Replacements in a nanobody against nuclear transport factor 2

The target is nuclear transport factor 2 from Candida/Metschnikowiaceae.

Target sequence: MSVDFNTVATEFCNFYYQQFDNDRSQLGNLYREQSMLTFETSQLQGSKDIVEKLAGLPFAKVAHRISTLDAQPASPQGDILVMVTGELLIDEEQNAQRYSQVFHLIPDGSSYYVFNDIFRLNYS

Starting nanobody, numbered sequentially rather than by an antibody scheme: EVQLQASGGGLVQAGGSLRLSCAASRSLSDFKGMGWYRQAPGKQRELVASIYSEHFIFYPDSVKGRFAISRDNAENTVYLQMNSLKPEDTAVYYCNTIDDDDRDFWGQGTQVTVSS

A model of the two together, with the target as the first chain:
């Protein structure tokens, strides 16, 4: 029965970023009341506050491009730790911004939700 | 190249059901994501279902619980089961796939009309 955590992490990130880039205001079902987001230095808890933060980010268009993705079990309970590095293309800017992001995924039925989400732009 | 053939639309009374099919010209394993969109006259195209795996499926609140997306890898086909249809569901429905290079591919669409 062992779940291939590398496969799940890859599928999640493809799903998450496509949903983010398409309409980040609709990400609420991926978070729960106990979920926490650290976005740069802002810390938010709960699906509503997290989605309001993401929807309010000051850009109209964004495209995520994954450069590296690492995954491993976060605990014996089936949760998954995912580390992403990648690039963001914001609006019509030609130069991508680099970022790092960590997801902590917890099984919920046949799917997963994000319990922890840490996002940081990499300035140098 | 990728061709997507959507079918299964038609006229149905409110409360009824329809099943849409989208046959792909390539293996579904070539795509990281698949979905269905709809567009009513004078409105923007909106996502109504997407599937990235058995673990990651999305529905907006307007159709959640009524619509179900699925796929059959052996037949290279993506389905949309639409139940409890409402007049507001009247639209042209388009299937879409996304490959590993983030390229979108679109079908021609199939009309769904829900009468009251």
């Amino acid at each position: 029965m062992s779940v291939d955590f590398n496969t799940v992490a890859t599928e999640f990130c493809n799903f998450y970023y496509q949903q983010f880039d398409n309409d980040r205001s609709q990400l609420g079902n991926l978070y729960r009341e106990q979920s926490m987001l650290t976005f740069e230095t802002s810390q938010l808890q709960g699906s509503k506050d997290i989605v309001e933060k993401l929807a309010g980010l000051p850009f109209a268009k964004v495209a995520h491009r994954i450069s590296t993705l690492d995954a491993q079990p976060a605990s014996p309970q089936g949760d998954i730790l995912v580390m992403v590095t990648g690039e963001l293309l914001i609006d019509e800017e030609q130069n991508a911004q680099r970022y790092s992001q960590v997801f902590h995924l917890i099984p919920d039925g046949s799917s997963y939700y994000v319990f922890n989400d840490i996002f940081r732009l990499n300035y140098s | 190249e990728v061709q997507l053939q959507a079918s299964g639309g038609g006229l149905v009374q409110a409360g009824g059901s329809l099943r849409l099919s989208c046959a792909a010209s390539r293996s579904l394993s070539d795509f990281k994501g698949m979905g269905w969109y709809r567009q009513a006259p004078g409105k923007q195209r909106e996502l109504v279902a997407s599937i990235y795996s058995e673990h990651f499926i999305f529905y907006p609140d307007s159709v959640k619980g009524r619509f179900a997306i699925s796929r059959d890898n052996a037949e290279n086909t993506v389905y949309l089961q639409m139940n409890s249809l409402k007049p507001e569901d009247t639209a042209v429905y388009y299937c879409n796939t996304i490959d590993d290079d983030d390229r979108d591919f679109w079908g021609q669409g199939t009309q769904v009309t829900v009468s009251s």

All structures and binding outcomes here are computed predictions, not measurements.

Mutant 1. Here's what Tyr52Asn does to this binder: it sharply lowers predicted affinity. In the starting design, Tyr52 of CDR2 rests against Asn14, Phe15 and Gln18 on a target helix. With asparagine, the binder cannot be placed reliably. A short polar side chain probably covers too little of that surface, so Tyr52 stays.

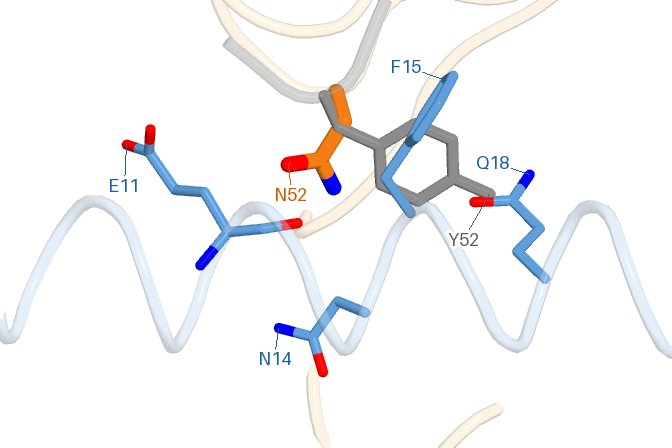
Tyr52Asn, with the old side chain in gray, the new one in orange, and target residues Glu11, Asn14, Phe15 and Gln18 in blue. Here and below, any dashes link polar atoms that lie close in one sampled model; a bond that most other predictions lack is treated as absent in the text.

Mutant 2. As far as binding the target goes, Phe56Trp + Ile57Leu is predicted to be highly detrimental. In CDR2, Phe56 nestles among the target's Val8, Glu11, Phe12, Phe15 and Tyr112, while Ile57 only grazes Phe15. The mutant has no dependable binding position. Tryptophan may be too bulky for this largely hydrophobic site, but the replacements are not separated here. Both are dropped.

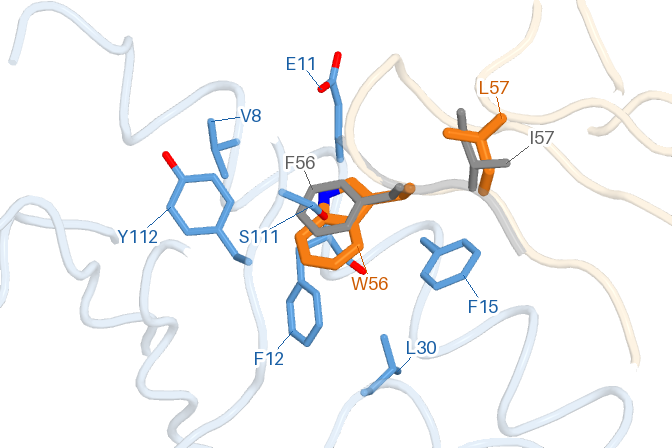
Phe56Trp + Ile57Leu near target residues Val8, Glu11, Phe12, Phe15 and Tyr112.

Mutant 3. The Phe58Val variant is built from the working design, still the starting sequence, and is expected to be much the weaker binder. Phe58 of CDR2 lies against the target's Phe15, Gln19 and Gln26, and with valine the arrangement of the complex becomes uncertain. Valine is hydrophobic but presumably lacks the ring's reach and flat face. Phe58 stays.

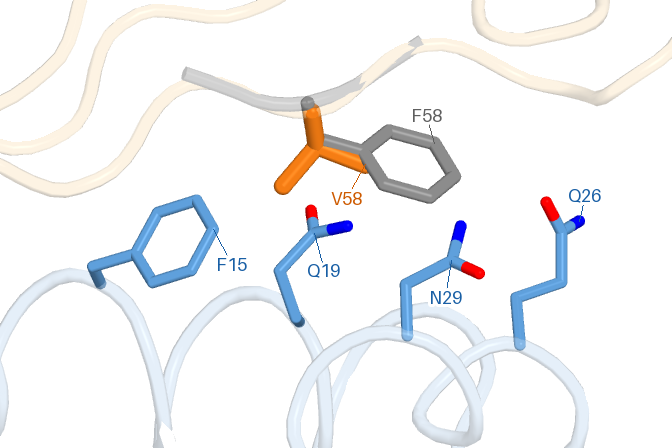
Phe58Val laid onto the earlier design's pose, beside target residues Phe15, Gln19, Gln26 and Asn29.

Mutant 4. When Phe56Leu + Asp102Gln is applied, modelled contact with the target weakens greatly, and no convincing complex forms. Asp102 of CDR3 only brushes the target's Gln18 and His64, whereas Phe56 is well surrounded. That makes the lost ring the likelier cause, although this pair cannot prove it. Neither replacement is kept.

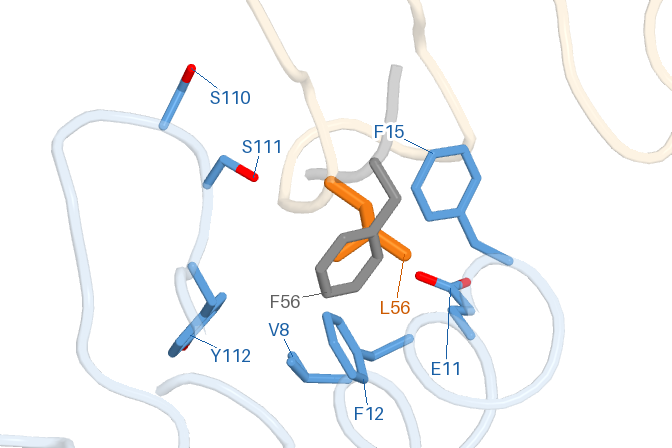
Phe56Leu among target residues Val8, Glu11, Phe12, Phe15 and Tyr112.

Mutant 5. Here is the call for Ser50Thr + Asp100Tyr: predicted binding is up. Ser50 of CDR2 only skims the target's Phe15 and Gln19, but threonine, with its extra methyl group, settles against Phe15. Position 100 in CDR3 makes no lasting contact before or after.

The binder also shifts and brings in its framework: Tyr37 hydrogen-bonds to the target's Gln19, the Arg45 backbone bonds to Gln26, and Leu47 meets Phe15. In exchange, Tyr52 loses its packing against the target's Gln18, Ser53 its packing against Glu11, and His55 its bond to the Ser110 backbone. Better burial of Phe15 is a plausible explanation, but neither replacement can take the credit alone. Both enter the working design.

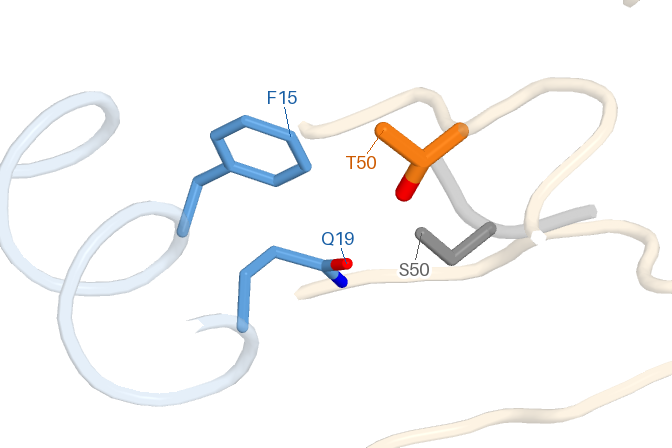
Ser50Thr beside target residues Phe15 and Gln19.

Mutant 6. Here's what Tyr52Met does to the new working design: it raises predicted affinity. Tyr52 now lies along the target's Glu11, Asn14 and Phe15 and hydrogen-bonds to Gln18. Methionine keeps that packing and gives up the bond, while the binder's Asn96 gains one to Gln18. A long, flexible, nonpolar chain may follow the helix surface more closely than a rigid ring. Met52 is carried forward.

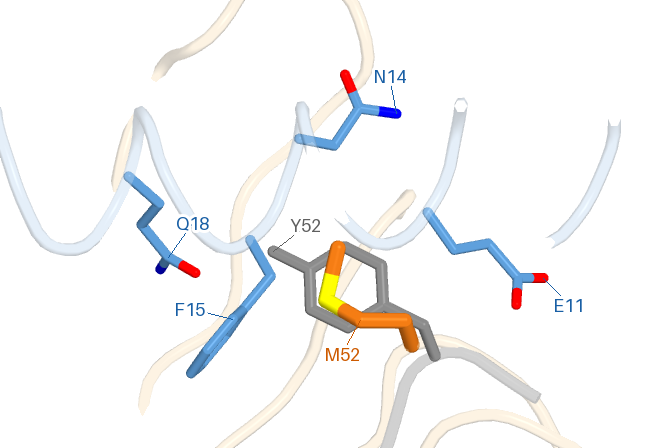
Tyr52Met along target residues Glu11, Asn14, Phe15 and Gln18.

Mutant 7. As far as predicted binding goes, Phe58Gln is severely detrimental. In the working design, Phe58 sits among the target's Phe15, Asn29, Leu30 and Ser111, and with glutamine the binder finds no trustworthy placement. Together with the valine result, this suggests that the site needs a side chain both large and hydrophobic. Phe58 remains.

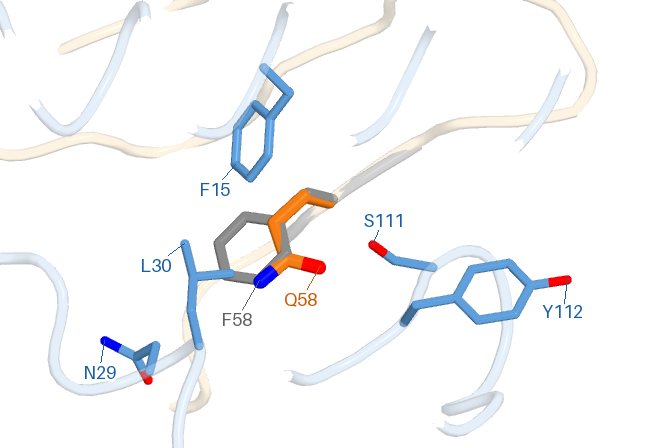
Phe58Gln laid onto the earlier design's pose, among target residues Phe15, Asn29, Leu30 and Ser111.

Mutant 8. The Thr50Leu + Asn96Gln variant is modelled as far weaker than the working design. Thr50 touches the target's Phe15, and Asn96 of CDR3 bonds to Gln18. Once both are lengthened, the complex is no longer well defined. Leucine could crowd Phe15, or glutamine could misplace the amide, and the pair does not tell us which. Both are discarded.

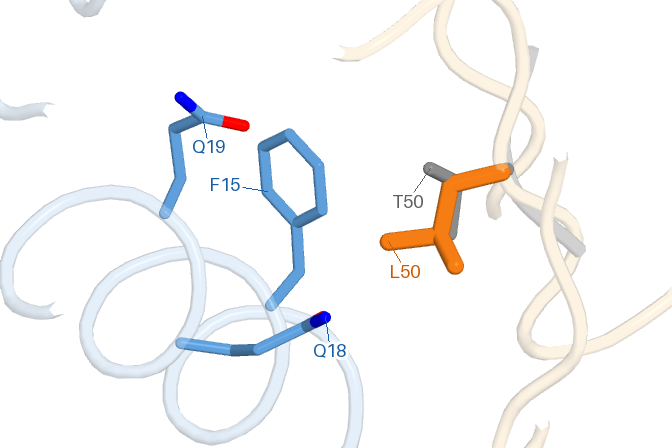
Thr50Leu near target residues Phe15, Gln18 and Gln19.

Mutant 9. When Asn96Val is applied, predicted binding weakens. Valine's side chain cannot hydrogen-bond, so the link from this position to the target's Gln18 disappears, with no steady contact in its place. The binder's Tyr100 newly reaches the target's Asn14, evidently without making up the difference. A small polar residue seems better suited here, and Asn96 stays.

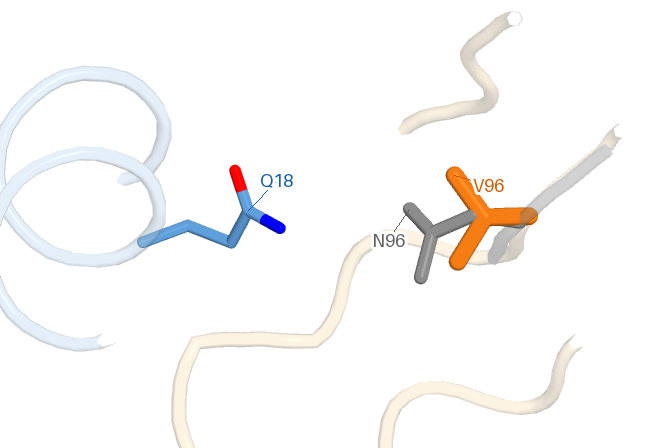
Asn96Val beside target residue Gln18.

Mutant 10. Here is the call for Asp104Ser: computed binding is about flat. Asp104 of CDR3 hydrogen-bonds to the target's Gln18, while the shorter serine makes no consistent contact. Elsewhere, the binder's His55 picks up the target's Val3. The lost bond may be worth little, as is common where water can substitute, or the new contact may offset it. The working design keeps Asp104.

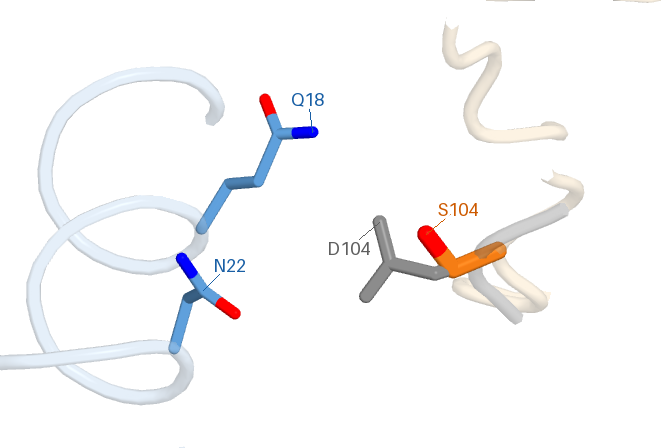
Asp104Ser near target residues Gln18 and Asn22.

Mutant 11. Here's what Met52Ala does to this binder: it cuts predicted affinity steeply. Alanine still touches the target's Phe15 but no longer reaches Glu11 or Asn14, and the binder shifts. Ser53 and His55 regain contacts seen in the starting design, while the framework contacts of Tyr37, Arg45 and Leu47 vanish. As with asparagine, a short side chain appears unable to support this part of the interface. Met52 is retained.

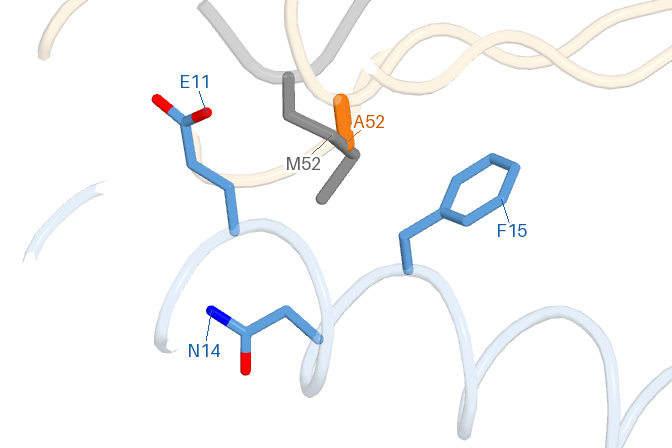
Met52Ala beside target residues Glu11, Asn14 and Phe15.

Mutant 12. As far as binding the target goes, Ile98Gln is expected to be roughly neutral. Ile98 of CDR3 leans on the target's Gln18, and glutamine does the same. This contact apparently does not require a purely hydrophobic side chain. With nothing gained, Ile98 stays.

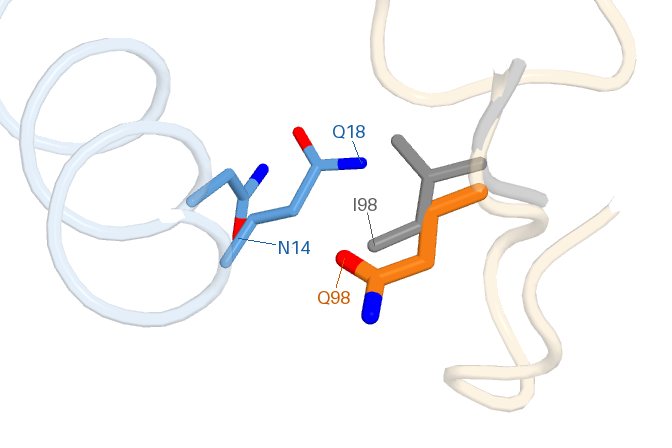
Ile98Gln near target residues Asn14 and Gln18.

Mutant 13. The Phe56Leu variant, built from the working design, is predicted to be by far the weaker binder. Phe56 contacts the target's Glu11, Phe12 and Phe15, and leucine leaves the binding position unresolved. This time the replacement stands alone, which supports the suspicion raised by mutant 4. The target's aromatic rings probably favor a ring of matching shape over an aliphatic chain. Phe56 is kept.

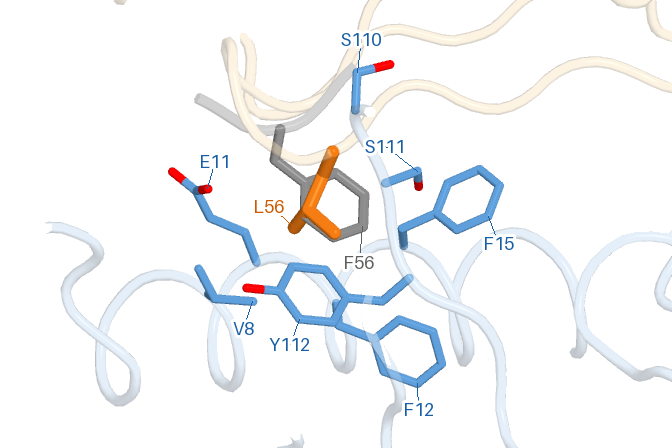
Phe56Leu among target residues Val8, Glu11, Phe12 and Phe15.

Mutant 14. When Thr50Gln + Ser53Asn is applied, modelled binding weakens drastically, and the binder has no reliable seat on the target. In the working design, Thr50 meets the target's Phe15, and Ser53 of CDR2 hydrogen-bonds to Glu11. Either larger amide could disrupt a close fit. Both mutants that enlarge Thr50 fare badly, hinting at limited room, but each carries a second replacement. This pair is dropped.

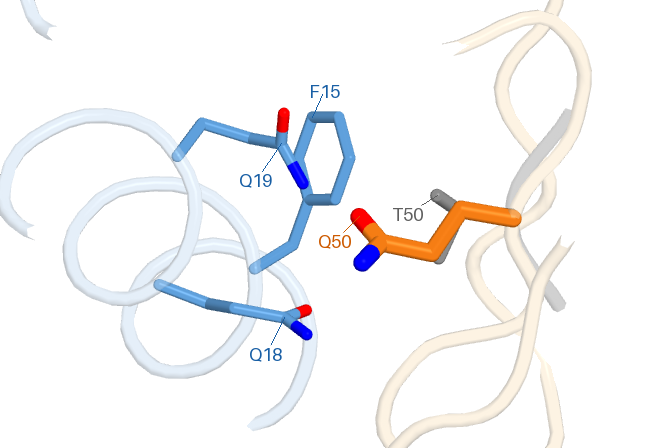
Thr50Gln laid onto the earlier design's pose, near target residues Phe15, Gln18 and Gln19.

Mutant 15. Here is the call for Tyr59Arg + Ile98Lys: predicted binding is far down. Tyr59 of CDR2 lightly brushes the target's Ser110, whereas arginine holds no contact. Lys98 rests on the target's Gln18 as isoleucine does. Elsewhere, Phe58 loses touch with the target's Ser111, and Asp104 loses its bond to Gln18. The added positive charges may unsettle neighboring binder residues, but their shares are unknown. Neither is adopted.

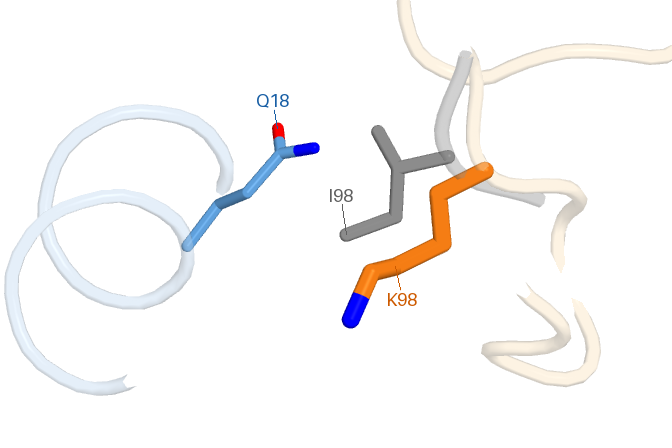
Ile98Lys beside target residue Gln18.

Mutant 16. Here's what Asp104Glu does to this binder: it leaves predicted affinity essentially unchanged. The longer glutamate keeps the hydrogen bond to the target's Gln18 and adds one to Asn22, but the binder's Asn96 loses its bond to Gln18. This looks like an even trade among polar contacts. Asp104 remains.

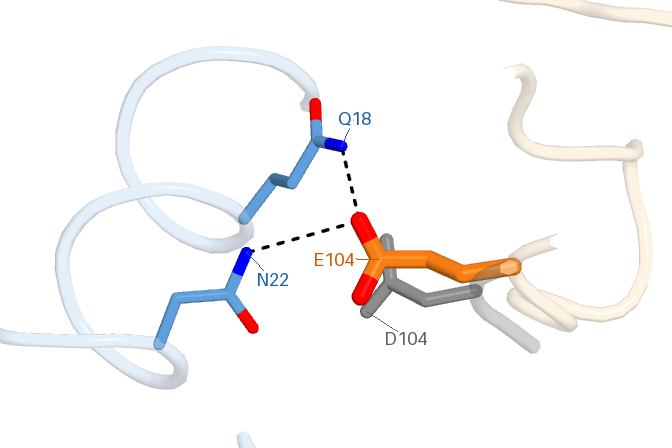
Asp104Glu beside target residues Gln18 and Asn22.

Mutant 17. As far as computed binding goes, Tyr59Arg alone is detrimental. Both side chains only graze the target's Ser110, so the contacts do not explain the loss. It is milder than in mutant 15, which suggests that Lys98 adds to the harm in that pair. Tyr59 stays.

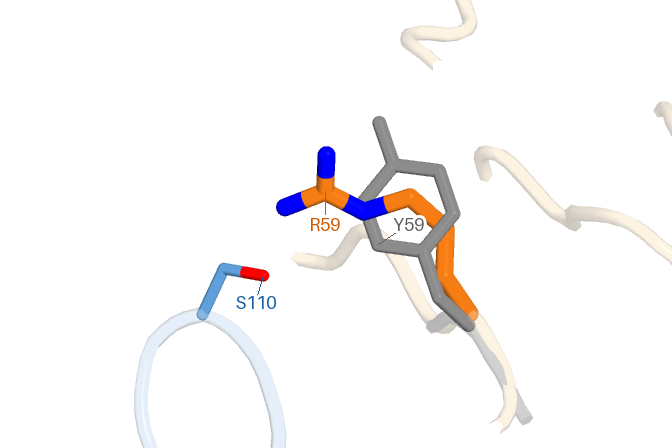
Tyr59Arg near target residue Ser110.

Mutant 18. The Ile57Leu variant is predicted to be neither appreciably stronger nor weaker than the working design. The backbone at position 57 hydrogen-bonds to Ser110 in a target loop, and leucine preserves this while adding side-chain contact with the same residue. Main-chain bonding probably explains the tolerance. It also points to Trp56 as the trouble in mutant 2, though that mutant has a different parent. Ile57 is kept.

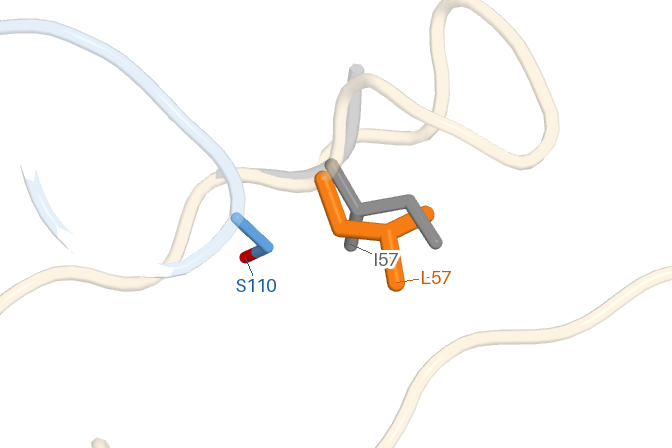
Ile57Leu beside target residue Ser110.

The best design overall is mutant 6, which carries Ser50Thr + Tyr52Met + Asp100Tyr. It has a confidently modelled interface and is predicted to bind far better than the starting nanobody.

Final sequence: EVQLQASGGGLVQAGGSLRLSCAASRSLSDFKGMGWYRQAPGKQRELVATIMSEHFIFYPDSVKGRFAISRDNAENTVYLQMNSLKPEDTAVYYCNTIDYDDRDFWGQGTQVTVSS

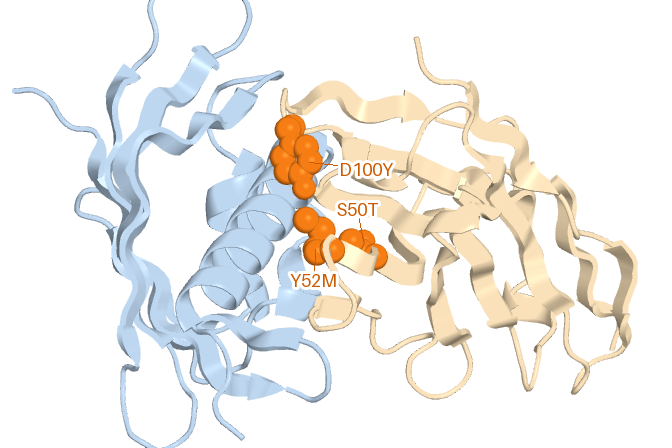
The final complex, with the target in pale blue, the binder in pale orange, and side chains that differ from the start as orange spheres.

The predictions favor a binder that surrounds the target's Phe15, here with Leu47, Thr50, Met52, Phe56 and Phe58. They favor phenylalanine at binder positions 56 and 58, and a long nonpolar side chain at 52, where methionine outdoes tyrosine. Compact threonine suits position 50, although its benefit is seen only together with Tyr100.

Around this core, the modelled interface is polar. The binder's Lys32 bonds to the target's Asn14, Tyr37 to Gln19, Ser53 to Glu11, and Asn96 and Asp104 to Gln18. The backbones of binder residues Arg45, Ile57 and Asp61 bond to the target's Gln26, Ser110 and Asn29, respectively. Binder Lys64 forms a salt bridge with target Asp108, though it also sits near the like-charged Arg32. Among these polar positions, the predictions favor keeping asparagine at 96, while 104 accepts serine or glutamate. Leucine at 57 and glutamine at 98 are also tolerated without gain.

The predictions argue against short side chains at binder position 52, losing the ring at 56 or 58, valine at 96 and arginine at 59. On the weaker evidence of paired replacements, they also discourage enlarging positions 50 or 56 and placing lysine at 98.